Design review of a nanobody against a Ferroplasma HEPN protein

The starting design is a 112-residue nanobody (VHH) that lies against the helices of a HEPN protein from Ferroplasma. Every structure here, and every gain, loss or lack of change in binding, is a computational estimate rather than a measurement.

Target sequence: MSFSEAEILKKRANDFLEEGAHLIDIKKYDLAIFNLDQYCELILKYKILTKLGFYLDTHSLKELINKLSEFDDNIKDLVNNEKDLLYIGRLTDAYISARYMPFEFDEKETKNVYKFIVEVFNRYVNRI

Starting nanobody: EVQLVESGGGLVQAGGSLRLSCVASGIKLSGSPLAWYRQPPGNERDWVATIQSSLIFYADSVKGRFTVSRDNAKNTLYLQMNSLEPEDTATYYCWDNRNEIWGQGTLVTVSS

Computed backbone of the complex, before any changes:
């Protein structure tokens, strides 16, 4: 897989993060969290591809984090810390519920997920 | 080509204020999540604040004392730091998440 294909994943990931922030501004919280989950999924896939050399076709953030920990084991804290694991689970739930389950996110929860991403998740990913 | 350059650091007494600037060249800052981080002496970089669109978030340790803002016309990110404490002593870095670019940093020293 070429350098330009990896850069497409990164570009798409960042587009999802930007759209997630916009959707929060216009109070579309379920769609916002779906976009935030897609950011996390694609940026992890980008890092796995660039650092480990393969594409992992899964929607499980936990599986992606565990695989990327083979390159940088510090990222494992995201799934070992109980609070961080809950946010990882909420993001995965947003992916599922956007298609199949009737539940809603509110403003506070959605903003807390965004804060987790910029404060905690990105701290580990930006090191890689 | 693409650069982030921080300025405004210095020595200040506890309780004082400083305003940091981060000027981007070679890219536009709009749309990207922009952040301030700080690295206390002998420690890892810690997240301070993030701004994206209308969303602004702060680390608990600086909430209420620091204000992040940006001026798109000047392609500049700001950090207003009030009520500074010795624990705020660090090198402060700006970060552009989309482009994965760090600035070189500006040192803030808060003396008691």
């Amino acid at each position: 897989m070429s350098f330009s294909e990896a850069e497409i994943l990164k570009k798409r990931a960042n587009d999802f993060l930007e759209e997630g922030a916009h959707l929060i501004d216009i109070k579309k919280y379920d769609l916002a969290i779906f976009n935030l989950d897609q950011y996390c999924e694609l940026i992890l896939k980008y890092k796995i591809l660039t650092k480990l050399g393969f594409y992992l076709d899964t929607h499980s953030l936990k599986e992606l984090i565990n695989k990327l920990s083979e390159f940088d084991d510090n990222i494992k804290d995201l799934v070992n810390n109980e609070k961080d694991l809950l946010y990882i689970g909420r993001l995965t739930d947003a992916y599922i519920s956007a298609r199949y389950m009737p539940f809603e996110f509110d403003e506070k929860e959605t903003k807390n997920v965004y804060k987790f991403i910029v404060e905690v998740f990105n701290r580990y990913v930006n090191r890689i | 080509e693409v650069q982030l350059v921080e300025s405004g650091g210095g020595l200040v007494q506890a309780g004082g204020s400083l305003r940091l600037s981060c000027v981007a060249s070679g890219i536009k800052l709009s749309g990207s999540p922009l952040a301030w981080y700080r690295q206390p002496p002998g420690n890892e970089r810690d997240w301070v604040a993030t701004i994206q669109s209308s969303l602004i978030f702060y680390a608990d340790s600086v909430k209420g004392r620091f204000t992040v803002s940006r001026d798109n016309a000047k392609n500049t990110l700001y950090l207003q730091m009030n009520s500074l404490e010795p624990e705020d002593t660090a090198t402060y870095y700006c970060w552009d998440n989309r482009n994965e670019i760090w600035g070189q940093g500006t040192l803030v020293t808060v003396s008691s």

Residues are numbered sequentially along each chain, not by an antibody scheme. In the binder's CDR2, T50, Q52, L55 and F57 cover a patch formed by target A21, I24, K111, Y114, K115 and V118, and S54 hydrogen bonds to target D25. Framework W47 lies against target K115, V118 and E119, framework E44 pairs with target R127, and P33 of CDR1 rests on target L17. In CDR3, W95 meets target N126, N97 hydrogen bonds to target Y39 and N122, R98 forms salt bridges with target D15 and E18, and E100 with target K10 and K47. Each trial makes replacements in the running best, initially this design, and is compared with it.

In trial 1, predicted affinity following S54Y/E100L turns out much lower. The variant cannot be placed reliably on the target, so its contacts are unknown. It gives up both the serine that bonds to target D25 in CDR2 and the CDR3 carboxylate that pairs with target K10 and K47. Either loss could matter, and the starting design stays.

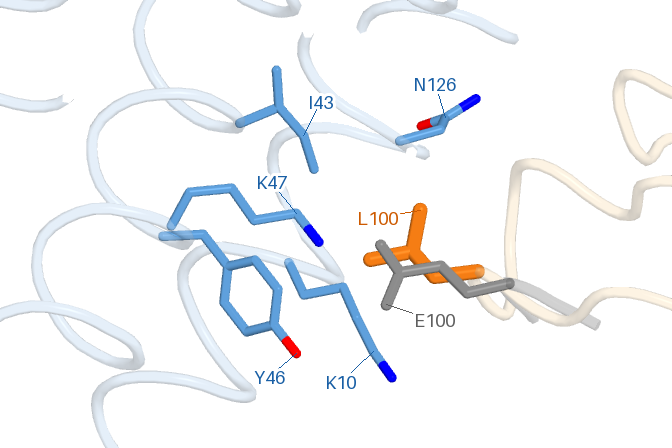
E100L near target K10, Y46 and K47, with the old side chain in gray, the new one in orange and target residues in blue. Throughout, dashed lines are the polar contacts of just the one model drawn; some don't hold up in repeat predictions, and the text doesn't count them.

In trial 2, the computed effect of S53K on binding is strongly favorable. This CDR2 serine only grazes target D25, whereas the lysine lies along target E18 and H22 and forms a salt bridge with E18. A longer, positively charged side chain appears to suit this acidic stretch of helix. S53K is carried forward.

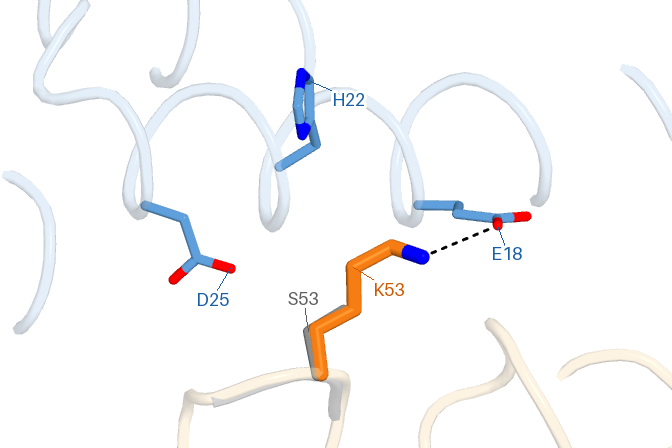
S53K with target E18, H22 and D25.

If G31Q/Y58W is made, as in trial 3, binding is likely to be much poorer. Position 31 in CDR1 only brushes target E18 before and after, as position 58 in CDR2 does target K115. Elsewhere, binder D60 gains a salt bridge with target K115, while binder K53 loses its bridge to target E18. That loss may contribute, but it cannot be assigned to either replacement. Neither is kept.

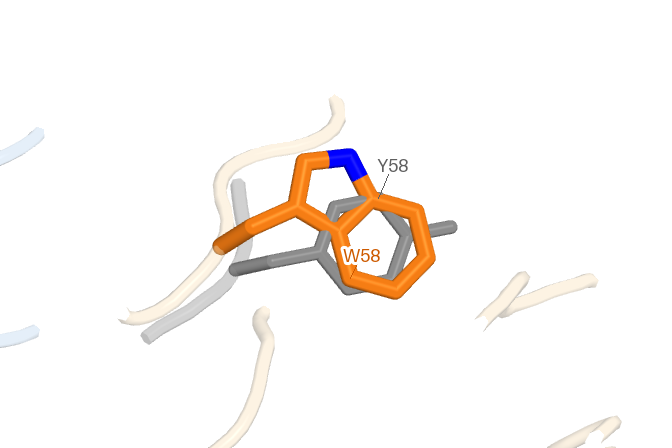
Y58W, with no target residue close enough to be drawn.

In trial 4, predicted affinity following S54K/F57V turns out higher. Both sites are in CDR2. K54 rests against target D25 in place of the serine's hydrogen bond, and V57 keeps only target Y114 from the phenylalanine's contacts with K111, Y114 and K115. Neighbors take these up: binder L55 reaches target K111, and target K115 gains a backbone hydrogen bond with binder Y58 and a salt bridge with binder D60. Binder K53 loses target H22, and binder N97 its bond to target Y39. A smaller residue at 57 may let the region settle closer, though the credit belongs to the pair. Both replacements join the running best.

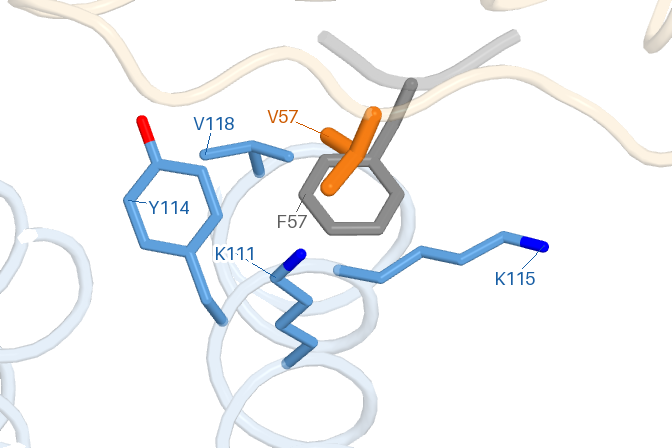
F57V with target K111, Y114, K115 and V118.

In trial 5, the modelled effect of K53H on binding is neutral. Histidine stays against target E18 and trades the salt bridge for a hydrogen bond. This suggests that reaching E18 with a polar partner matters more than carrying a full positive charge. The running best keeps K53.

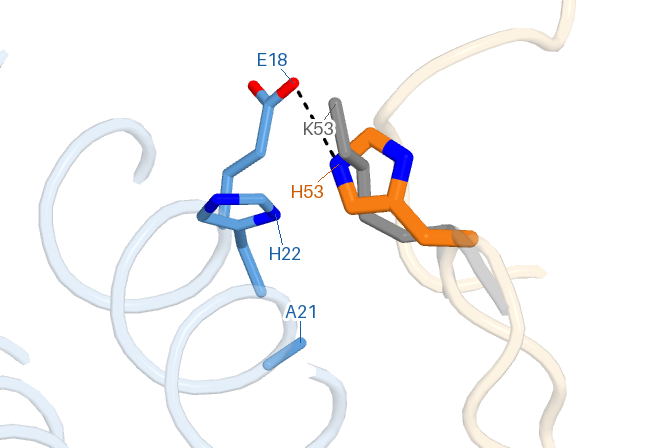
K53H with target E18, A21 and H22.

If K53H/I56K is made, as in trial 6, binding is likely to be comparable. H53 again hydrogen bonds to target E18. In CDR2, I56 has no lasting contact with the target, and the lysine only skims target K111. Since K53H alone is neutral, I56K appears to add little. Neither is adopted.

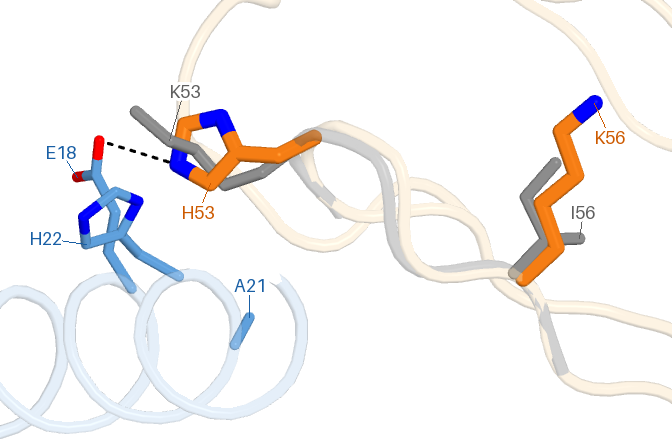
K53H/I56K, with target E18, A21 and H22 drawn.

In trial 7, predicted affinity following G31F/R98S turns out lower. F31 makes fuller contact with target E18 than glycine does, and binder K53 regains target H22. In CDR3, however, R98 lies against target N14, while the short serine has only glancing contact with target K10 and N14. Losing the arginine's reach could be costly, as could putting a ring beside a carboxylate, and the trial does not separate the two. The pair is dropped.

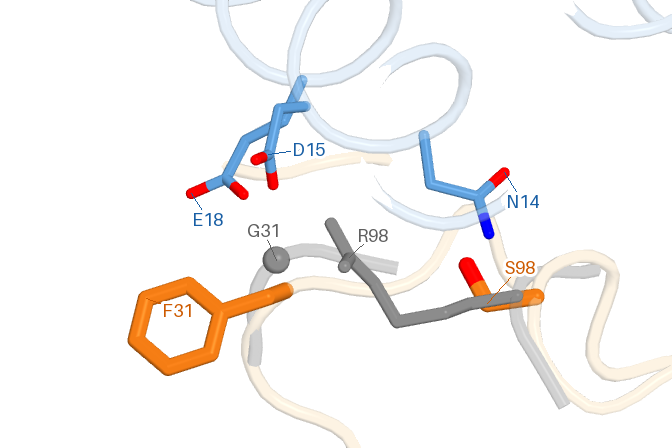
R98S and G31F with target N14, D15 and E18.

In trial 8, the computed effect of K54Q/Y58W on binding is neutral. Glutamine rests against target D25 as lysine does, so a charge at 54 seems dispensable. W58 retains the hydrogen bond to target K115, which runs through the backbone and need not depend on the ring. This tolerance casts suspicion on G31Q in trial 3, although the background differs. The running best is unchanged.

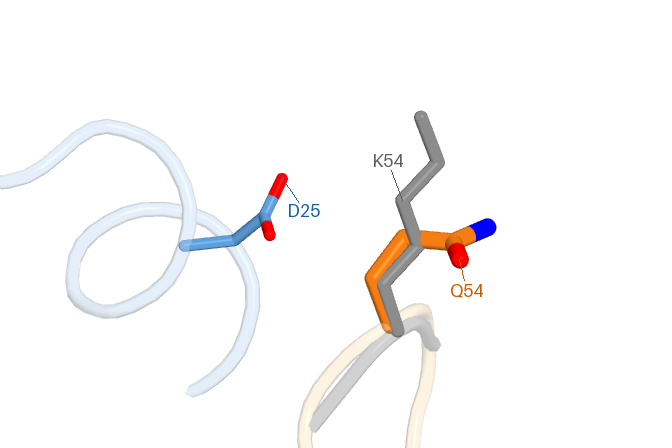
K54Q beside target D25.

If V57W is made, as in trial 9, binding is likely to be much poorer. Valine sits against target Y114, but with tryptophan no dependable binding arrangement emerges. The indole is probably too large for the space beside target Y114 and K115, even though the starting phenylalanine fits there. V57 stays.

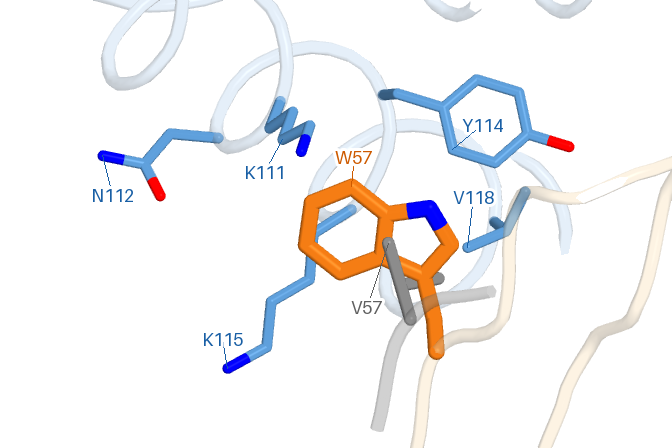
V57W among target K111, N112, Y114, K115 and V118.

In trial 10, predicted affinity following N97P turns out much lower. In the running best, this CDR3 asparagine hydrogen bonds to target N126, while proline holds no persistent contact. Binder P33 also loses target L17, and binder T50 loses target V118. Proline removes the side-chain amide and constrains the backbone, which may explain why the disturbance spreads beyond the loop. N97 stays.

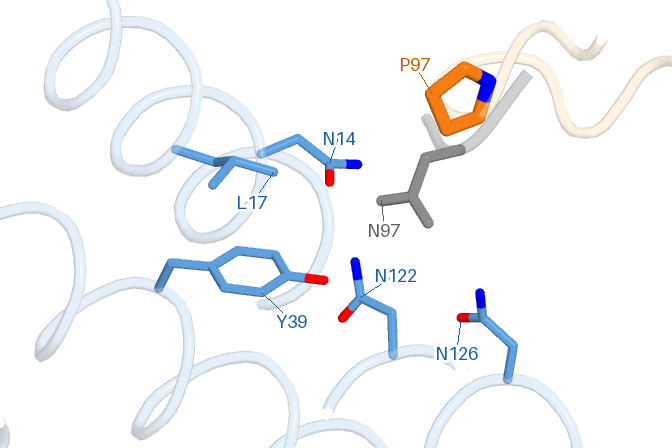
N97P with target N14, L17, Y39, N122 and N126.

In trial 11, the modelled effect of L55R/R98W on binding is strongly detrimental. The variant's position on the target is too uncertain to read contacts from. L55 normally nestles among target A21, I24, K111 and Y114, a largely nonpolar site that would seem ill suited to arginine. R98W also puts a bulky ring into the polar surroundings of target N14. Either could be responsible, and neither is kept.

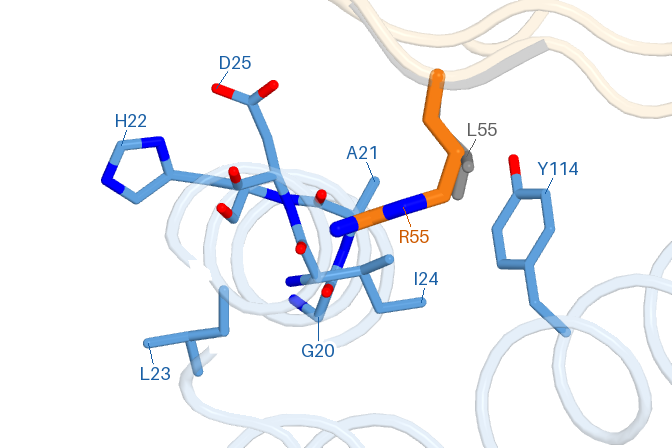
L55R, laid onto the earlier design's pose, near target A21, I24, D25 and Y114.

If P33K is made, as in trial 12, binding is likely to be much poorer. Proline sits against target L17, and the lysine variant yields no trustworthy model of the complex. A long, charged side chain probably finds neither room nor a partner on this hydrophobic part of the target. The running best keeps P33.

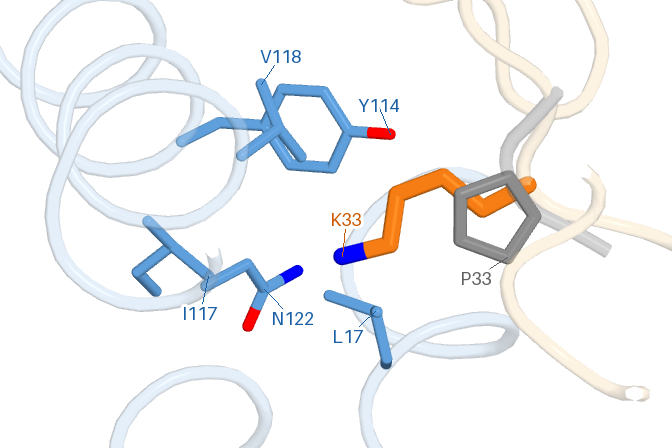
P33K, laid onto the earlier design's pose, near target L17, Y114, I117 and V118.

In trial 13, predicted affinity following V57Y/E100Q turns out lower. Y57 contacts target K115 as well as Y114. Q100 lies against target K10 and I43 and hydrogen bonds to target K47, but the salt bridges to both lysines are gone. Elsewhere, binder Y37 gains a hydrogen bond to target N126, and binder E44 and K54 gain salt bridges to target R127 and D25, respectively. Binder W47, Q52 and K53 lose their packing against target K115, L17 and E18, in that order. Lost charge at 100 and added bulk at 57 are both plausible causes, and the pair is dropped.

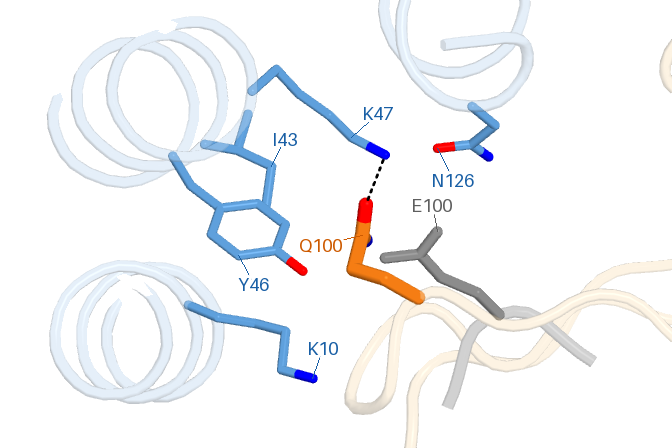
E100Q with target K10, I43, Y46, K47 and N126.

In trial 14, the computed effect of N97M/E100N on binding is strongly detrimental. No reliable placement is found. Methionine cannot reproduce the amide bond between N97 and target N126, and asparagine at 100 lacks the charge and length with which glutamate engages target K10 and K47. Their separate costs are unknown, and neither is kept.

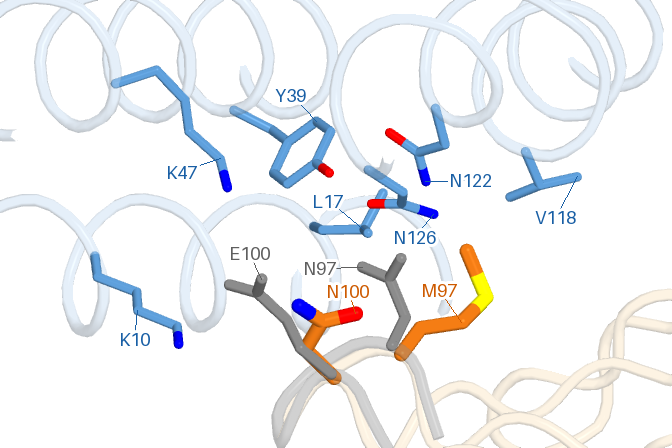
N97M/E100N, laid onto the earlier design's pose, near target K10, Y39, K47, N122 and N126.

If K28S is made, as in trial 15, binding is likely to be comparable. Neither residue at this CDR1 position makes sustained contact with the target, so there is presumably little to gain or lose. K28 stays.

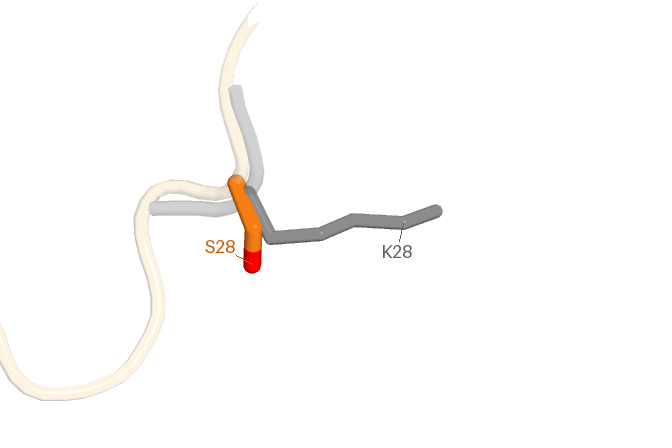
K28S, with no target residue near enough to be drawn.

In trial 16, predicted affinity following P33A/K53H turns out higher. A33 touches target L17 and Y114 only lightly, where proline presses on L17. H53 hydrogen bonds to target E18 in place of the salt bridge and adds contact with target H22. Binder T50 gains target Y114, and binder N97 gives up its bond to target N126 while gaining bonds to N14 and Y39. Because K53H alone is neutral on this background, the gain points to P33A, by itself or together with the histidine. Alanine may leave its neighbors room to seat better. Both replacements are carried forward.

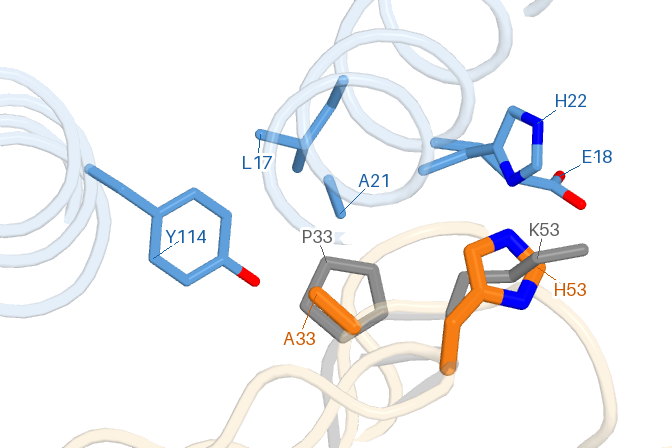
K53H and P33A with target L17, E18, A21, H22 and Y114.

In trial 17, the modelled effect of N97R on binding is strongly detrimental. N97 now hydrogen bonds to target N14, Y39 and N122. Arginine keeps Y39, lies against its ring and reaches target N126, but loses N14 and N122. Binder K54 also gains a backbone hydrogen bond to target D25. The site seems to fit a compact amide better than a long, charged donor, and N97 stays.

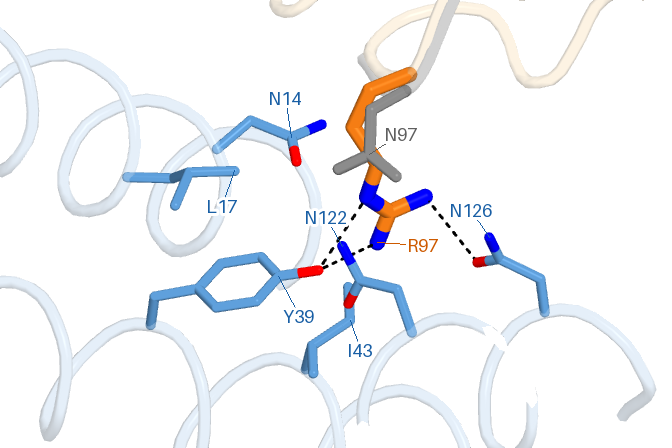
N97R with target N14, L17, Y39, N122 and N126.

The best design overall is that of trial 16, which differs from the start by P33A/S53H/S54K/F57V. It is predicted to bind much better than the starting design, and its interface is modelled with confidence.

Final nanobody: EVQLVESGGGLVQAGGSLRLSCVASGIKLSGSALAWYRQPPGNERDWVATIQHKLIVYADSVKGRFTVSRDNAKNTLYLQMNSLEPEDTATYYCWDNRNEIWGQGTLVTVSS

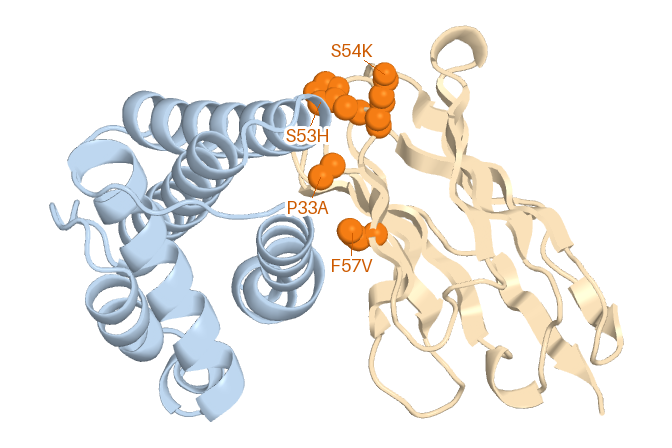
The final complex, with the target in pale blue, the binder in pale orange and the side chains that differ from the start as orange spheres.

For this target, the predictions favor a closely fitted nonpolar center with polar partners around it. Binder W47, T50, Q52, L55 and V57 cover the surface formed by target L17, A21, I24, Y114 and V118, while the Y58 backbone and D60 hold target K115. Of these, only 55 and 57 are varied, and the results favor keeping leucine and valine there. Position 33 does best with a small residue such as alanine. Position 53 needs a polar side chain that reaches target E18, either lysine or histidine, and position 54 accepts lysine or glutamine beside target D25.

In CDR3, the predictions favor asparagine at 97 for target N14, Y39 and N122, arginine at 98 for target N14, D15 and E18, and glutamate at 100 for target K10 and K47. The case for 98 and 100 rests on paired replacements, as does the caution against enlarging G31. Positions 28 and 56 appear tolerant and offer little. The clearest things to avoid are lysine at 33, tryptophan at 57, and proline or arginine at 97, each of which is enough by itself to weaken predicted binding greatly.